A binder for this site on a Naumovozyma glutaredoxin-like protein faces a mixed surface. Aromatic and aliphatic side chains lie among lysines and aspartates, so covering the nonpolar groups risks taking water away from the charges beside them.

Target: MIRNLQSISSKVSIRPFSRASILYKISDIRLTLYSKPNCGLCEEAKEIIQEDILSQEKFKRYKVKLKIVNIDDLKNKKWWIKYCFDVPVLHIENESKKGQLERVFHKMDEKEILDKIEKMR

Starting minibinder, 72 residues: SFFDFDFDENYEEYLEYMIKVAKKALKKKAEDLSENELLIILDILEEAIEYGDEEAEELYKKFKKILDKKRQ

Co-folded model of the target and the binder:
């Protein structure tokens, strides 16, 4: 939807991608939480991400989801090797910027996660 | 990523890392390891044994004993 409907008159200064671009890039965000059973910080991280962050309208509109990986599952042994002493670990990725990865470890903070998502744009 | 490494080119480093993780797990959390975690560690150590790591065999015996005790 074109945001700037008006001012043909004198200042056709269009910044069309500043806000529309932000909305499109949110749909490219991928969130993966590496967790374990019986992990209090892991449950806290899930709650913060799902209830405080993904509840925000922009993430709901673009159906951004949290993928949860149980590293204690044998099929995930490579993640166990990597993160067994560091869970919870959140990966923040942008599919349109291949190779870009941000990580958040241990005690999750809403502001830090949101800042890192903004950094991906 | 070290998970994307060519196996032959990075084998020694990968093996050392696996053994290091197993040793740390034994030292810090041996009795608190879940059955699933013990199975992962044993699978890792079997790989290291196959490639000739002598220390991995001793570690395998220790973790196997812990798993057997947990299953009693």
């Amino acid at each position: 939807m074109i945001r700037n409907l008006q001012s043909i008159s004198s200042k056709v200064s269009i910044r069309p991608f500043s806000r529309a671009s932000i909305l499109y890039k949110i749909s490219d965000i991928r969130l993966t939480l590496y967790s374990k059973p019986n992990c209090g910080l892991c449950e806290e991280a899930k709650e913060i991400i799902q209830e405080d962050i993904l509840s925000q309208e922009k993430f709901k509109r673009y159906k951004v989801k949290l993928k949860i990986v149980n590293i204690d599952d044998l099929k995930n042994k490579k993640w166990w090797i990597k993160y067994c002493f560091d869970v919870p670990v959140l990966h923040i990725e942008n599919e349109s910027k291949k190779g870009q990865l941000e990580r958040v470890f241990h005690k999750m903070d809403e502001k830090e996660i949101l800042d890192k998502i903004e950094k991906m744009r | 990523s070290f998970f994307d490494f060519d196996f032959d080119e990075n084998y020694e480093e990968y093996l050392e890392y696996m053994i290091k993780v197993a040793k740390k797990a034994l030292k810090k959390k041996a009795e608190d390891l879940s059955e699933n975690e013990l199975l992962i560690i044993l699978d890792i150590l079997e790989e290291a044994i196959e490639y000739g790591d002598e220390e991995a065999e001793e570690l395998y015996k220790k973790f196997k004993k812990i798993l057997d005790k947990k299953r009693q």

All structures and binding outcomes here are computed, and none has been measured.

At the start, the binder's first helix lies against target Trp80, Ile81 and Phe85. Its second helix also meets Trp80 and Ile81, along with target Lys36, Asp72, Leu74 and Lys77, while its N-terminal loop rests on target Lys82. Each mutant is made from the running best, and its replacements carry forward only where stated.

## Mutant 1

Isoleucine goes in place of Phe5 in the N-terminal loop, and serine in place of Met18 in the first helix. Neither old residue has a steady target contact. The pair is expected to improve binding greatly, and this becomes the running best.

Ile5 rests on target Lys78, and Ser18 grazes target Ile81. Binder Val21 also reaches Ile81, and binder Asp43 meets target Leu74. Smaller side chains may let the binder settle closer, though neither replacement can be credited alone.

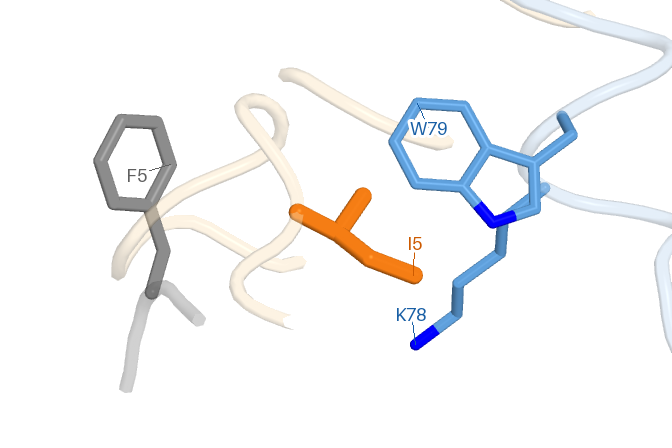
Isoleucine in place of Phe5 near target Lys78 and Trp79, with the old side chain gray, the new one orange and target residues blue. Here and below, any dashes link polar atoms that lie close in one sampled model; the text counts only contacts that most of the models share.

## Mutant 2

Aspartate goes in place of Phe7, valine in place of Lys29 and glutamine in place of Ile44. The old residues touch target Lys78, Phe85 and Ile81, respectively. After these replacements, the binder is predicted to bind far more loosely.

No reliable pose emerges. Making two nonpolar contacts polar is a plausible cause.

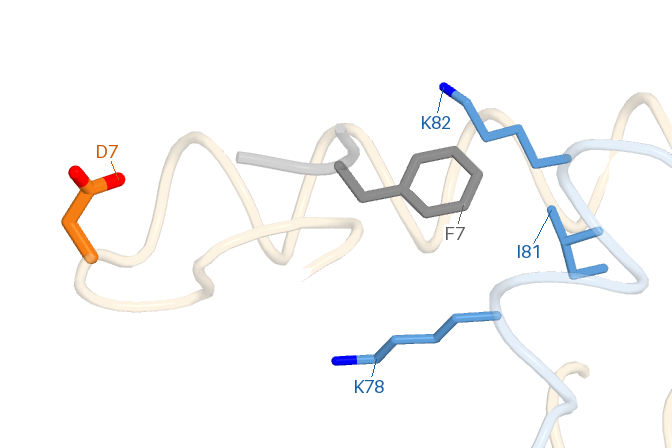
Aspartate in place of Phe7, overlaid on the earlier pose near target Lys78, Ile81 and Lys82.

## Mutant 3

Leucine goes in place of Ile5, which touches target Lys78, and methionine in place of Ser18, which grazes target Ile81. For this variant, the predicted strength of binding shrinks.

Met18 lies against Ile81, but binder Val21 loses that contact, and binder Leu5 and Phe7 do not hold Lys78. Either the changed branching or the restored bulk may unsettle the fit.

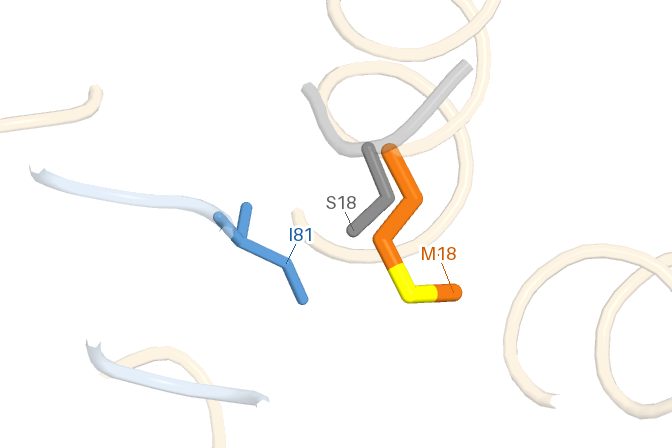
Methionine in place of Ser18 beside target Ile81.

## Mutant 4

Alanine goes in place of Val21, which touches target Trp80 and Ile81, and asparagine in place of Glu37. This second-helix glutamate forms a salt bridge with target Lys36 and a hydrogen bond to Trp80, despite lying close to target Asp72. The computed outcome is a large loss of binding.

Asn37 hydrogen-bonds to Asp72 but makes neither original bond, and Ala21 keeps only Trp80. Both side chains seem too short for their former partners.

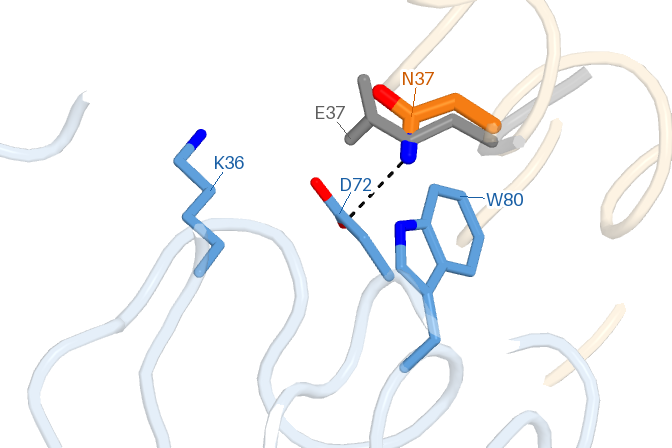
Asparagine in place of Glu37 near target Lys36, Asp72 and Trp80.

## Mutant 5

Leucine goes in place of Phe3, glycine in place of Asp6 and alanine in place of Tyr14. Only the tyrosine, in the first helix, has steady contacts, with target Lys78 and Ile81. Judged against the running best, the set confers diminished predicted binding.

Leu3 and Ala14 find no steady partner, and Gly6 only brushes target Lys82. The missing tyrosine ring or a floppier loop could be responsible.

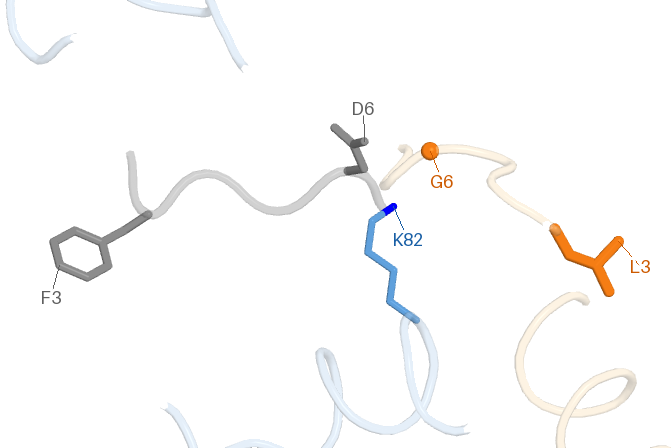
Leucine in place of Phe3 and glycine in place of Asp6 near target Lys82.

## Mutant 6

Alanine goes in place of Tyr17, and methionine in place of both Ser18 and Ile44. All three old residues border target Ile81. The combination is expected to weaken binding greatly.

Met44 spreads across target Lys77, Trp80 and Ile81, while Ala17 and Met18 hardly reach Ile81. The added packing probably cannot make up for the lost aromatic ring.

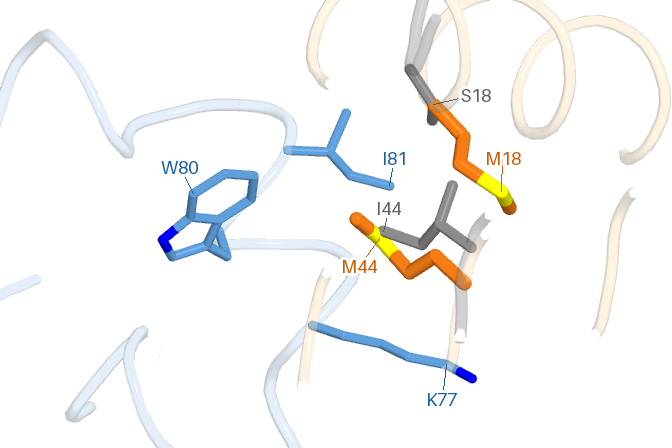
Methionine in place of Ile44 and Ser18 near target Lys77, Trp80 and Ile81.

## Mutant 7

Methionine goes in place of Lys24 and Ile44, which touch target Phe85 and Ile81, respectively. Asparagine goes in place of Ala25, which grazes target Trp80 and Phe85. The binder is now predicted to bind more loosely.

Both methionines keep the old partners and Asn25 meets both rings, but binder Val21 leaves Ile81. Placing a polar amide against aromatic surface may cost more in lost hydration than it returns.

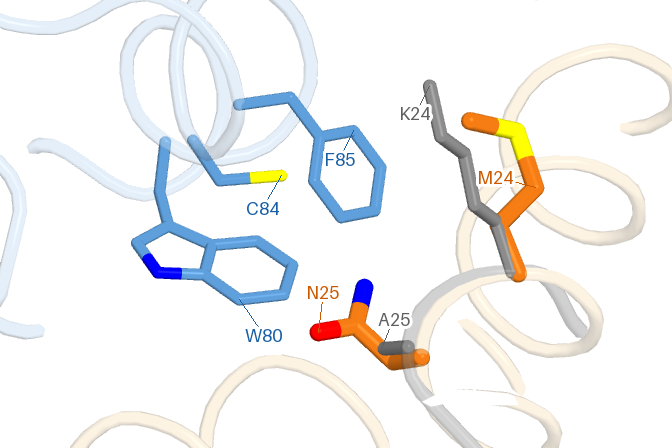
Asparagine in place of Ala25 and methionine in place of Lys24 near target Trp80, Cys84 and Phe85.

## Mutant 8

Alanine goes in place of Leu33, a loop residue skimming target Trp80, and arginine in place of Glu37, the partner of target Lys36 and Trp80. For this variant, modelled binding strength shrinks sharply.

The binder cannot be placed with confidence. Charge reversal beside Lys36 probably turns attraction into repulsion.

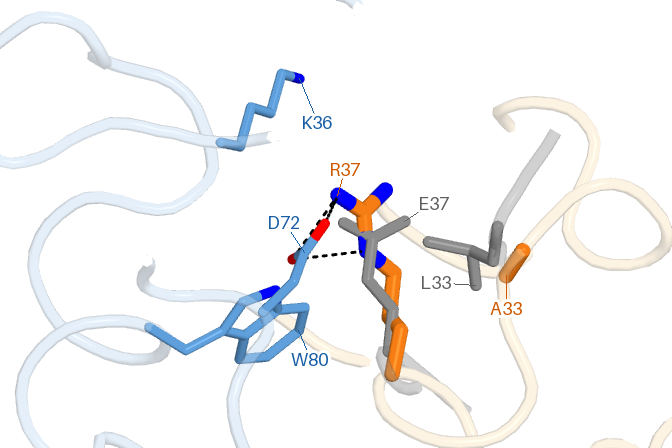
Arginine in place of Glu37 and alanine in place of Leu33 near target Lys36, Asp72 and Trp80.

## Mutant 9

Glutamate goes in place of Phe3, tryptophan in place of Tyr14 and methionine in place of Ile40. Phe3 has no steady partner, Tyr14 touches target Lys78 and Ile81, and second-helix Ile40 sits among target Asp72, Leu74, Lys77 and Trp80. The predicted outcome is a large loss of binding.

Met40 keeps those neighbors, Trp14 only grazes Ile81, and Glu3 gains a backbone hydrogen bond to target Lys82. These contacts do not readily explain so large a loss.

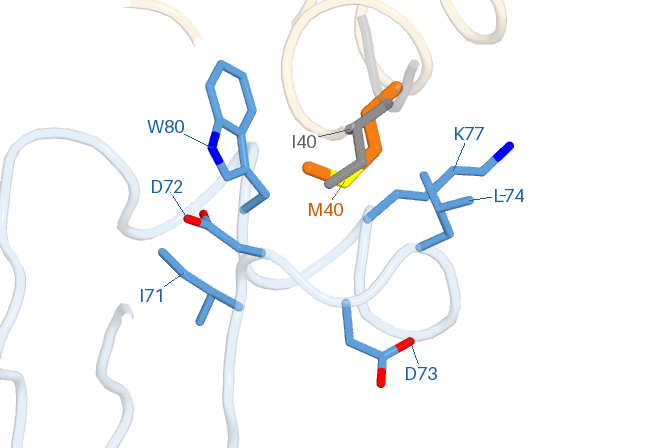
Methionine in place of Ile40 among target Asp72, Leu74, Lys77 and Trp80.

## Mutant 10

Proline goes in place of Asp6, which lacks a steady contact, and valine in place of Ile44, which touches target Ile81. Judged against the running best, the pair confers no real change in predicted binding.

Pro6 meets target Lys78, Trp79 and Lys82 as binder Phe7 leaves Lys78, perhaps an even trade. Val44 still reaches Ile81.

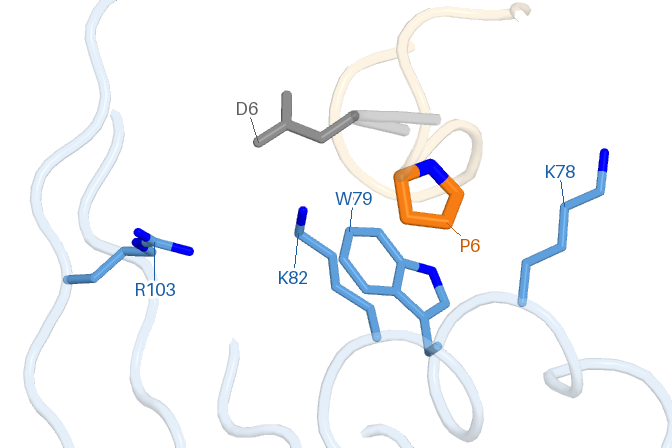
Proline in place of Asp6 near target Lys78, Trp79 and Lys82.

## Mutant 11

Arginine goes in place of Lys24, which lies on target Phe85, and glutamine in place of Glu37, which bonds to target Lys36 and Trp80. The pair is expected to weaken binding greatly.

Arg24 keeps Phe85. Gln37 hydrogen-bonds to target Asp72 but loses both earlier bonds. Since glutamine is about the size of glutamate, the negative charge seems to matter beyond reach alone.

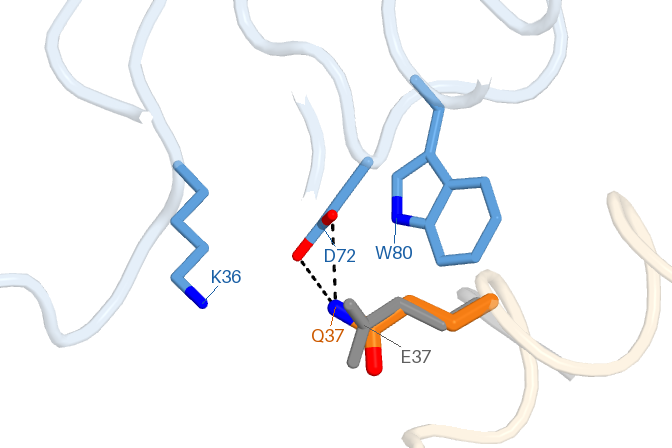
Glutamine in place of Glu37 near target Lys36, Asp72 and Trp80.

## Mutant 12

Tyrosine goes in place of Phe3, leucine in place of Ala25 and alanine in place of Asn36. Phe3 has no steady contact, Ala25 grazes target Trp80 and Phe85, and Asn36 touches target Asp72. After these replacements, the binder is predicted to bind tighter, and it becomes the running best.

Tyr3 lies against target Tyr83, Asp86 and Phe105, hydrogen-bonds to Asp86, and makes backbone hydrogen bonds to target Lys82 and Arg103. Binder Asp4 gains a salt bridge to Arg103. Leu25 covers Trp80 and Phe85, while Ala36 scarcely meets Asp72. The new hydroxyl may anchor the loop while leucine fills a nonpolar gap, but their shares cannot be separated.

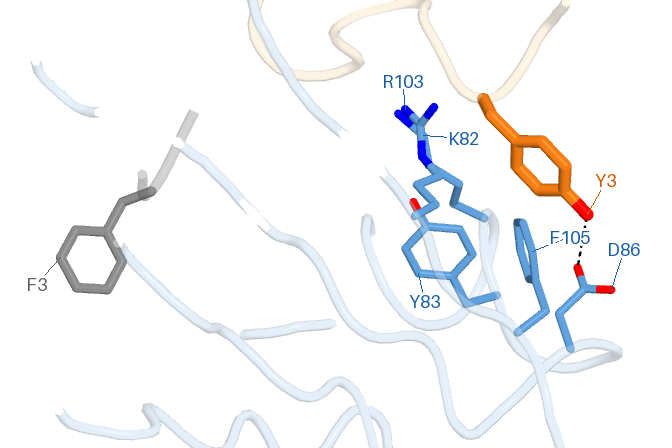
Tyrosine in place of Phe3 near target Lys82, Tyr83, Asp86, Arg103 and Phe105.

## Mutant 13

Tryptophan goes in place of Tyr14, valine in place of Ser18 and lysine in place of Ile40. The old residues touch, respectively, target Lys78, Ile81 and the pocket around Leu74 and Trp80. For this variant, predicted binding strength shrinks greatly.

Lys40 pairs with target Asp72, but binder Glu37 loses its salt bridge to target Lys36. Trp14 has no steady contact, and Val18 only skims Ile81. A positive charge in the pocket may disturb the neighboring charge pairing.

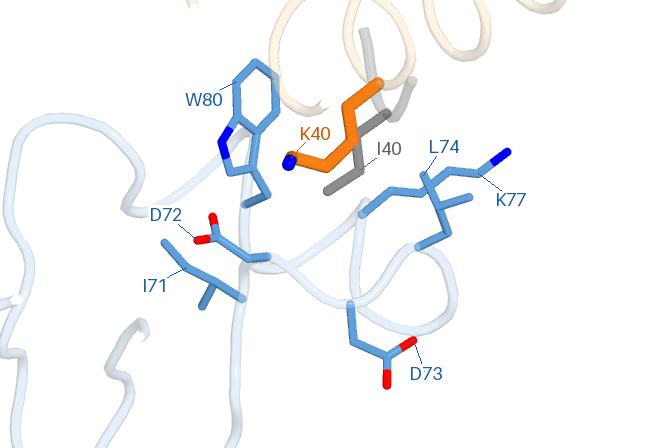
Lysine in place of Ile40 among target Asp72, Leu74, Lys77 and Trp80.

## Mutant 14

Phenylalanine goes in place of Tyr17, which touches target Ile81, and valine in place of Ile44, which touches target Lys77 and Ile81. The computed outcome is no real change in binding.

Both new residues keep those contacts, suggesting that the hydroxyl and the extra carbon are dispensable.

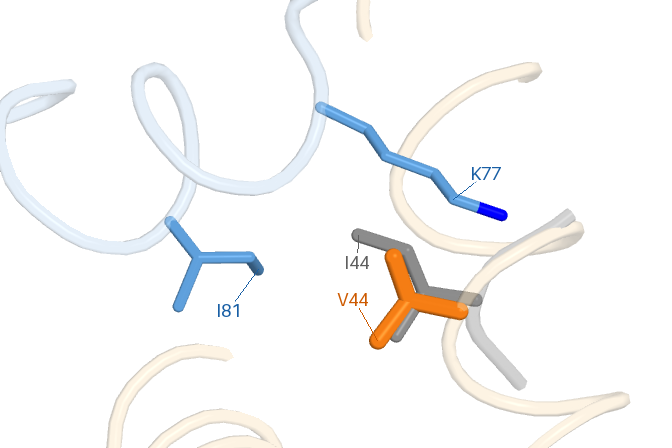
Valine in place of Ile44 near target Lys77 and Ile81.

## Mutant 15

Glutamate goes in place of Asp8, methionine in place of Leu25 and tyrosine in place of Lys29. Asp8 pairs with target Lys78, Leu25 covers target Trp80 and Phe85, and Lys29 grazes target Cys84 and Phe85. Against the running best, the set confers essentially unchanged predicted binding.

Glu8 keeps the salt bridge, Met25 adds Cys84, and Tyr29 lies on Phe85. Conserved charge and nonpolar cover probably account for the tie.

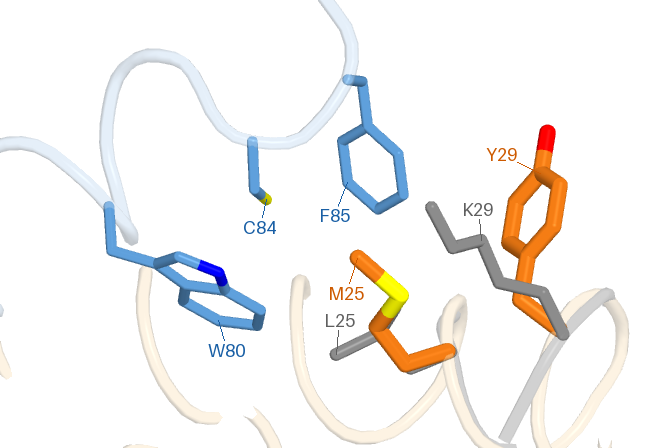
Methionine in place of Leu25 and tyrosine in place of Lys29 near target Trp80, Cys84 and Phe85.

## Mutant 16

Tyrosine goes in place of both Phe7, which touches target Lys78 and Lys82, and Glu47, which pairs with target Lys77 from the second helix. This is expected to weaken binding.

Tyr47 only brushes Lys77, and Tyr7 keeps just Lys78. Binder Tyr3 and Asp4 also release target Arg103. Lost salt bridges and a shifted loop are both plausible causes.

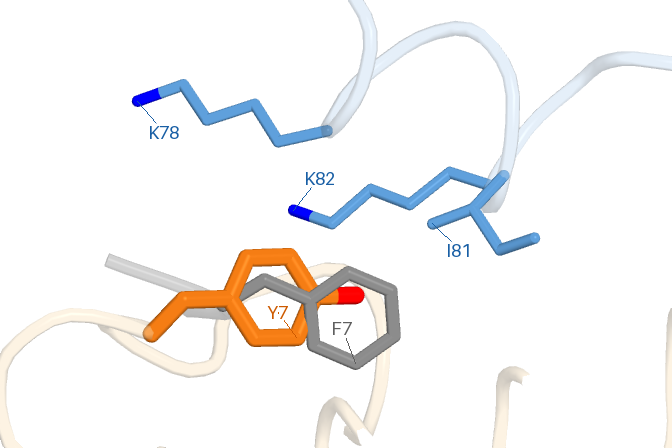
Tyrosine in place of Phe7 near target Lys78, Ile81 and Lys82.

## Mutant 17

Glutamate goes in place of Tyr14, tryptophan in place of Ser18 and tyrosine in place of Ile40. The old residues meet target Lys78, Ile81 and the pocket beside Trp80, respectively. Afterward, the binder is predicted to bind much more loosely.

No dependable pose is found. Large rings at binder positions 18 and 40 may crowd the helices off the target.

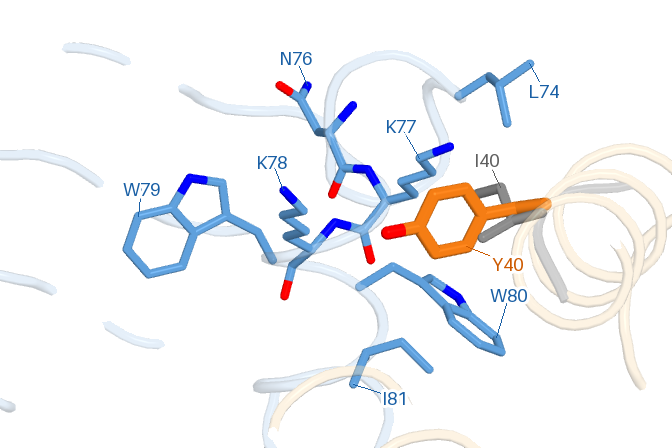
Tyrosine in place of Ile40, overlaid on the earlier pose near target Leu74, Lys77 and Trp80.

## Mutant 18

Leucine goes in place of Tyr3, which bonds to target Lys82, Asp86 and Arg103. Tryptophan goes in place of both Phe7 and Asp8, which meet target Lys78. For this variant, the predicted strength of binding persists.

Leu3 moves to target Tyr34, Lys67, Val69 and Trp79. Trp7 lies on target Trp79 and Lys82 and hydrogen-bonds to the Lys78 backbone, while Trp8 rests on Lys78. The loop seems to find another arrangement of similar worth.

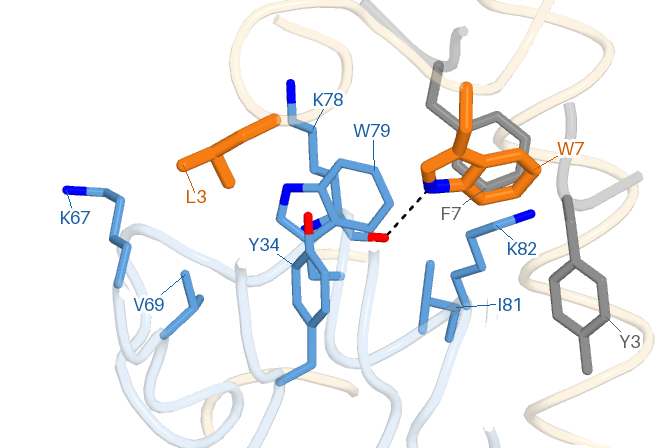
Leucine in place of Tyr3 and tryptophan in place of Phe7 near target Tyr34, Lys67, Val69, Lys78 and Trp79.

## Mutant 19

Isoleucine goes in place of Val21, and phenylalanine in place of both Leu25 and Glu47. Val21 touches target Ile81 and Phe85, Leu25 covers target Trp80 and Phe85, and Glu47 pairs with target Lys77. The predicted outcome is a loss of binding.

Ile21 adds target Trp80 and Cys84, and Phe25 keeps both rings, but Phe47 has no steady partner and binder Ser18 leaves Ile81. Crowding or the missing salt bridge may outweigh the extra packing.

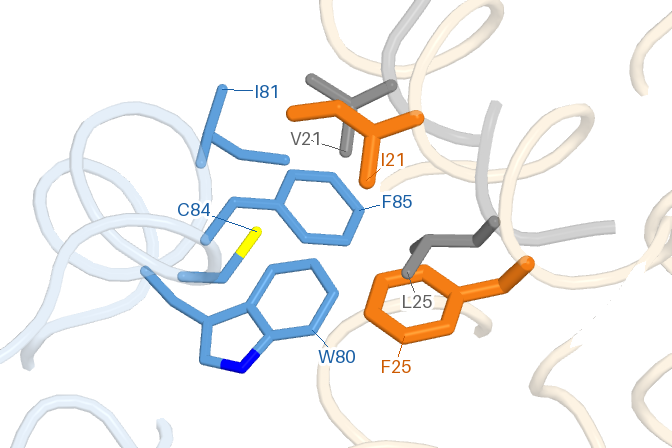
Isoleucine in place of Val21 and phenylalanine in place of Leu25 near target Trp80, Ile81, Cys84 and Phe85.

## The overall best

Mutant 12 is the overall best, carrying Ile5 and Ser18 from mutant 1 alongside Tyr3, Leu25 and Ala36. Its interface is confidently modelled, and it is predicted to bind far better than the start.

Final binder: SFYDIDFDENYEEYLEYSIKVAKKLLKKKAEDLSEAELLIILDILEEAIEYGDEEAEELYKKFKKILDKKRQ

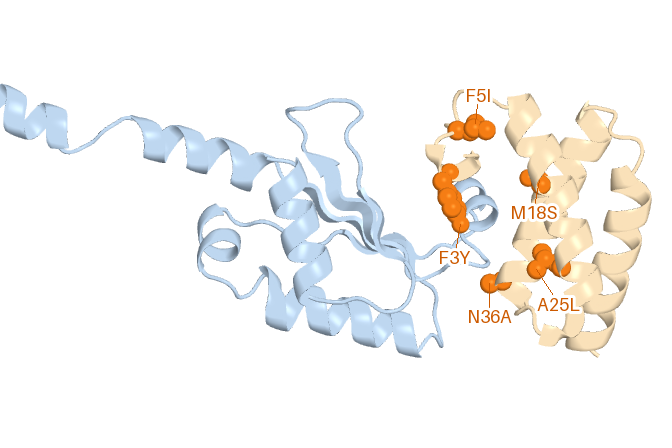
The final complex, with the target pale blue, the binder pale orange and side chains that differ from the start as orange spheres.

## What this target wants

The predictions favor closely fitted nonpolar cover over target Trp80, Ile81 and Phe85, bordered by acidic residues. Because replacements come in groups, each position's preference is an inference.

On the binder's second helix, they favor Glu37 for target Lys36 and Trp80, Ile40 in the adjoining pocket, isoleucine or valine at 44, and acids at 43 and 47 facing target Lys77. On the first helix, they favor Tyr14, an aromatic ring at 17, a small residue at 18, Val21, and leucine or methionine at 25. The N-terminal loop is more adaptable: Tyr3, Asp4, Ile5 and Phe7 suit one arrangement, but a more hydrophobic alternative does about as well.

The predictions argue against neutralizing or reversing binder Glu37, putting long, charged or aromatic side chains at 40, trading Glu47 for a ring, and stripping the rings from 14 or 17. Added contacts alone do not reliably improve predicted binding.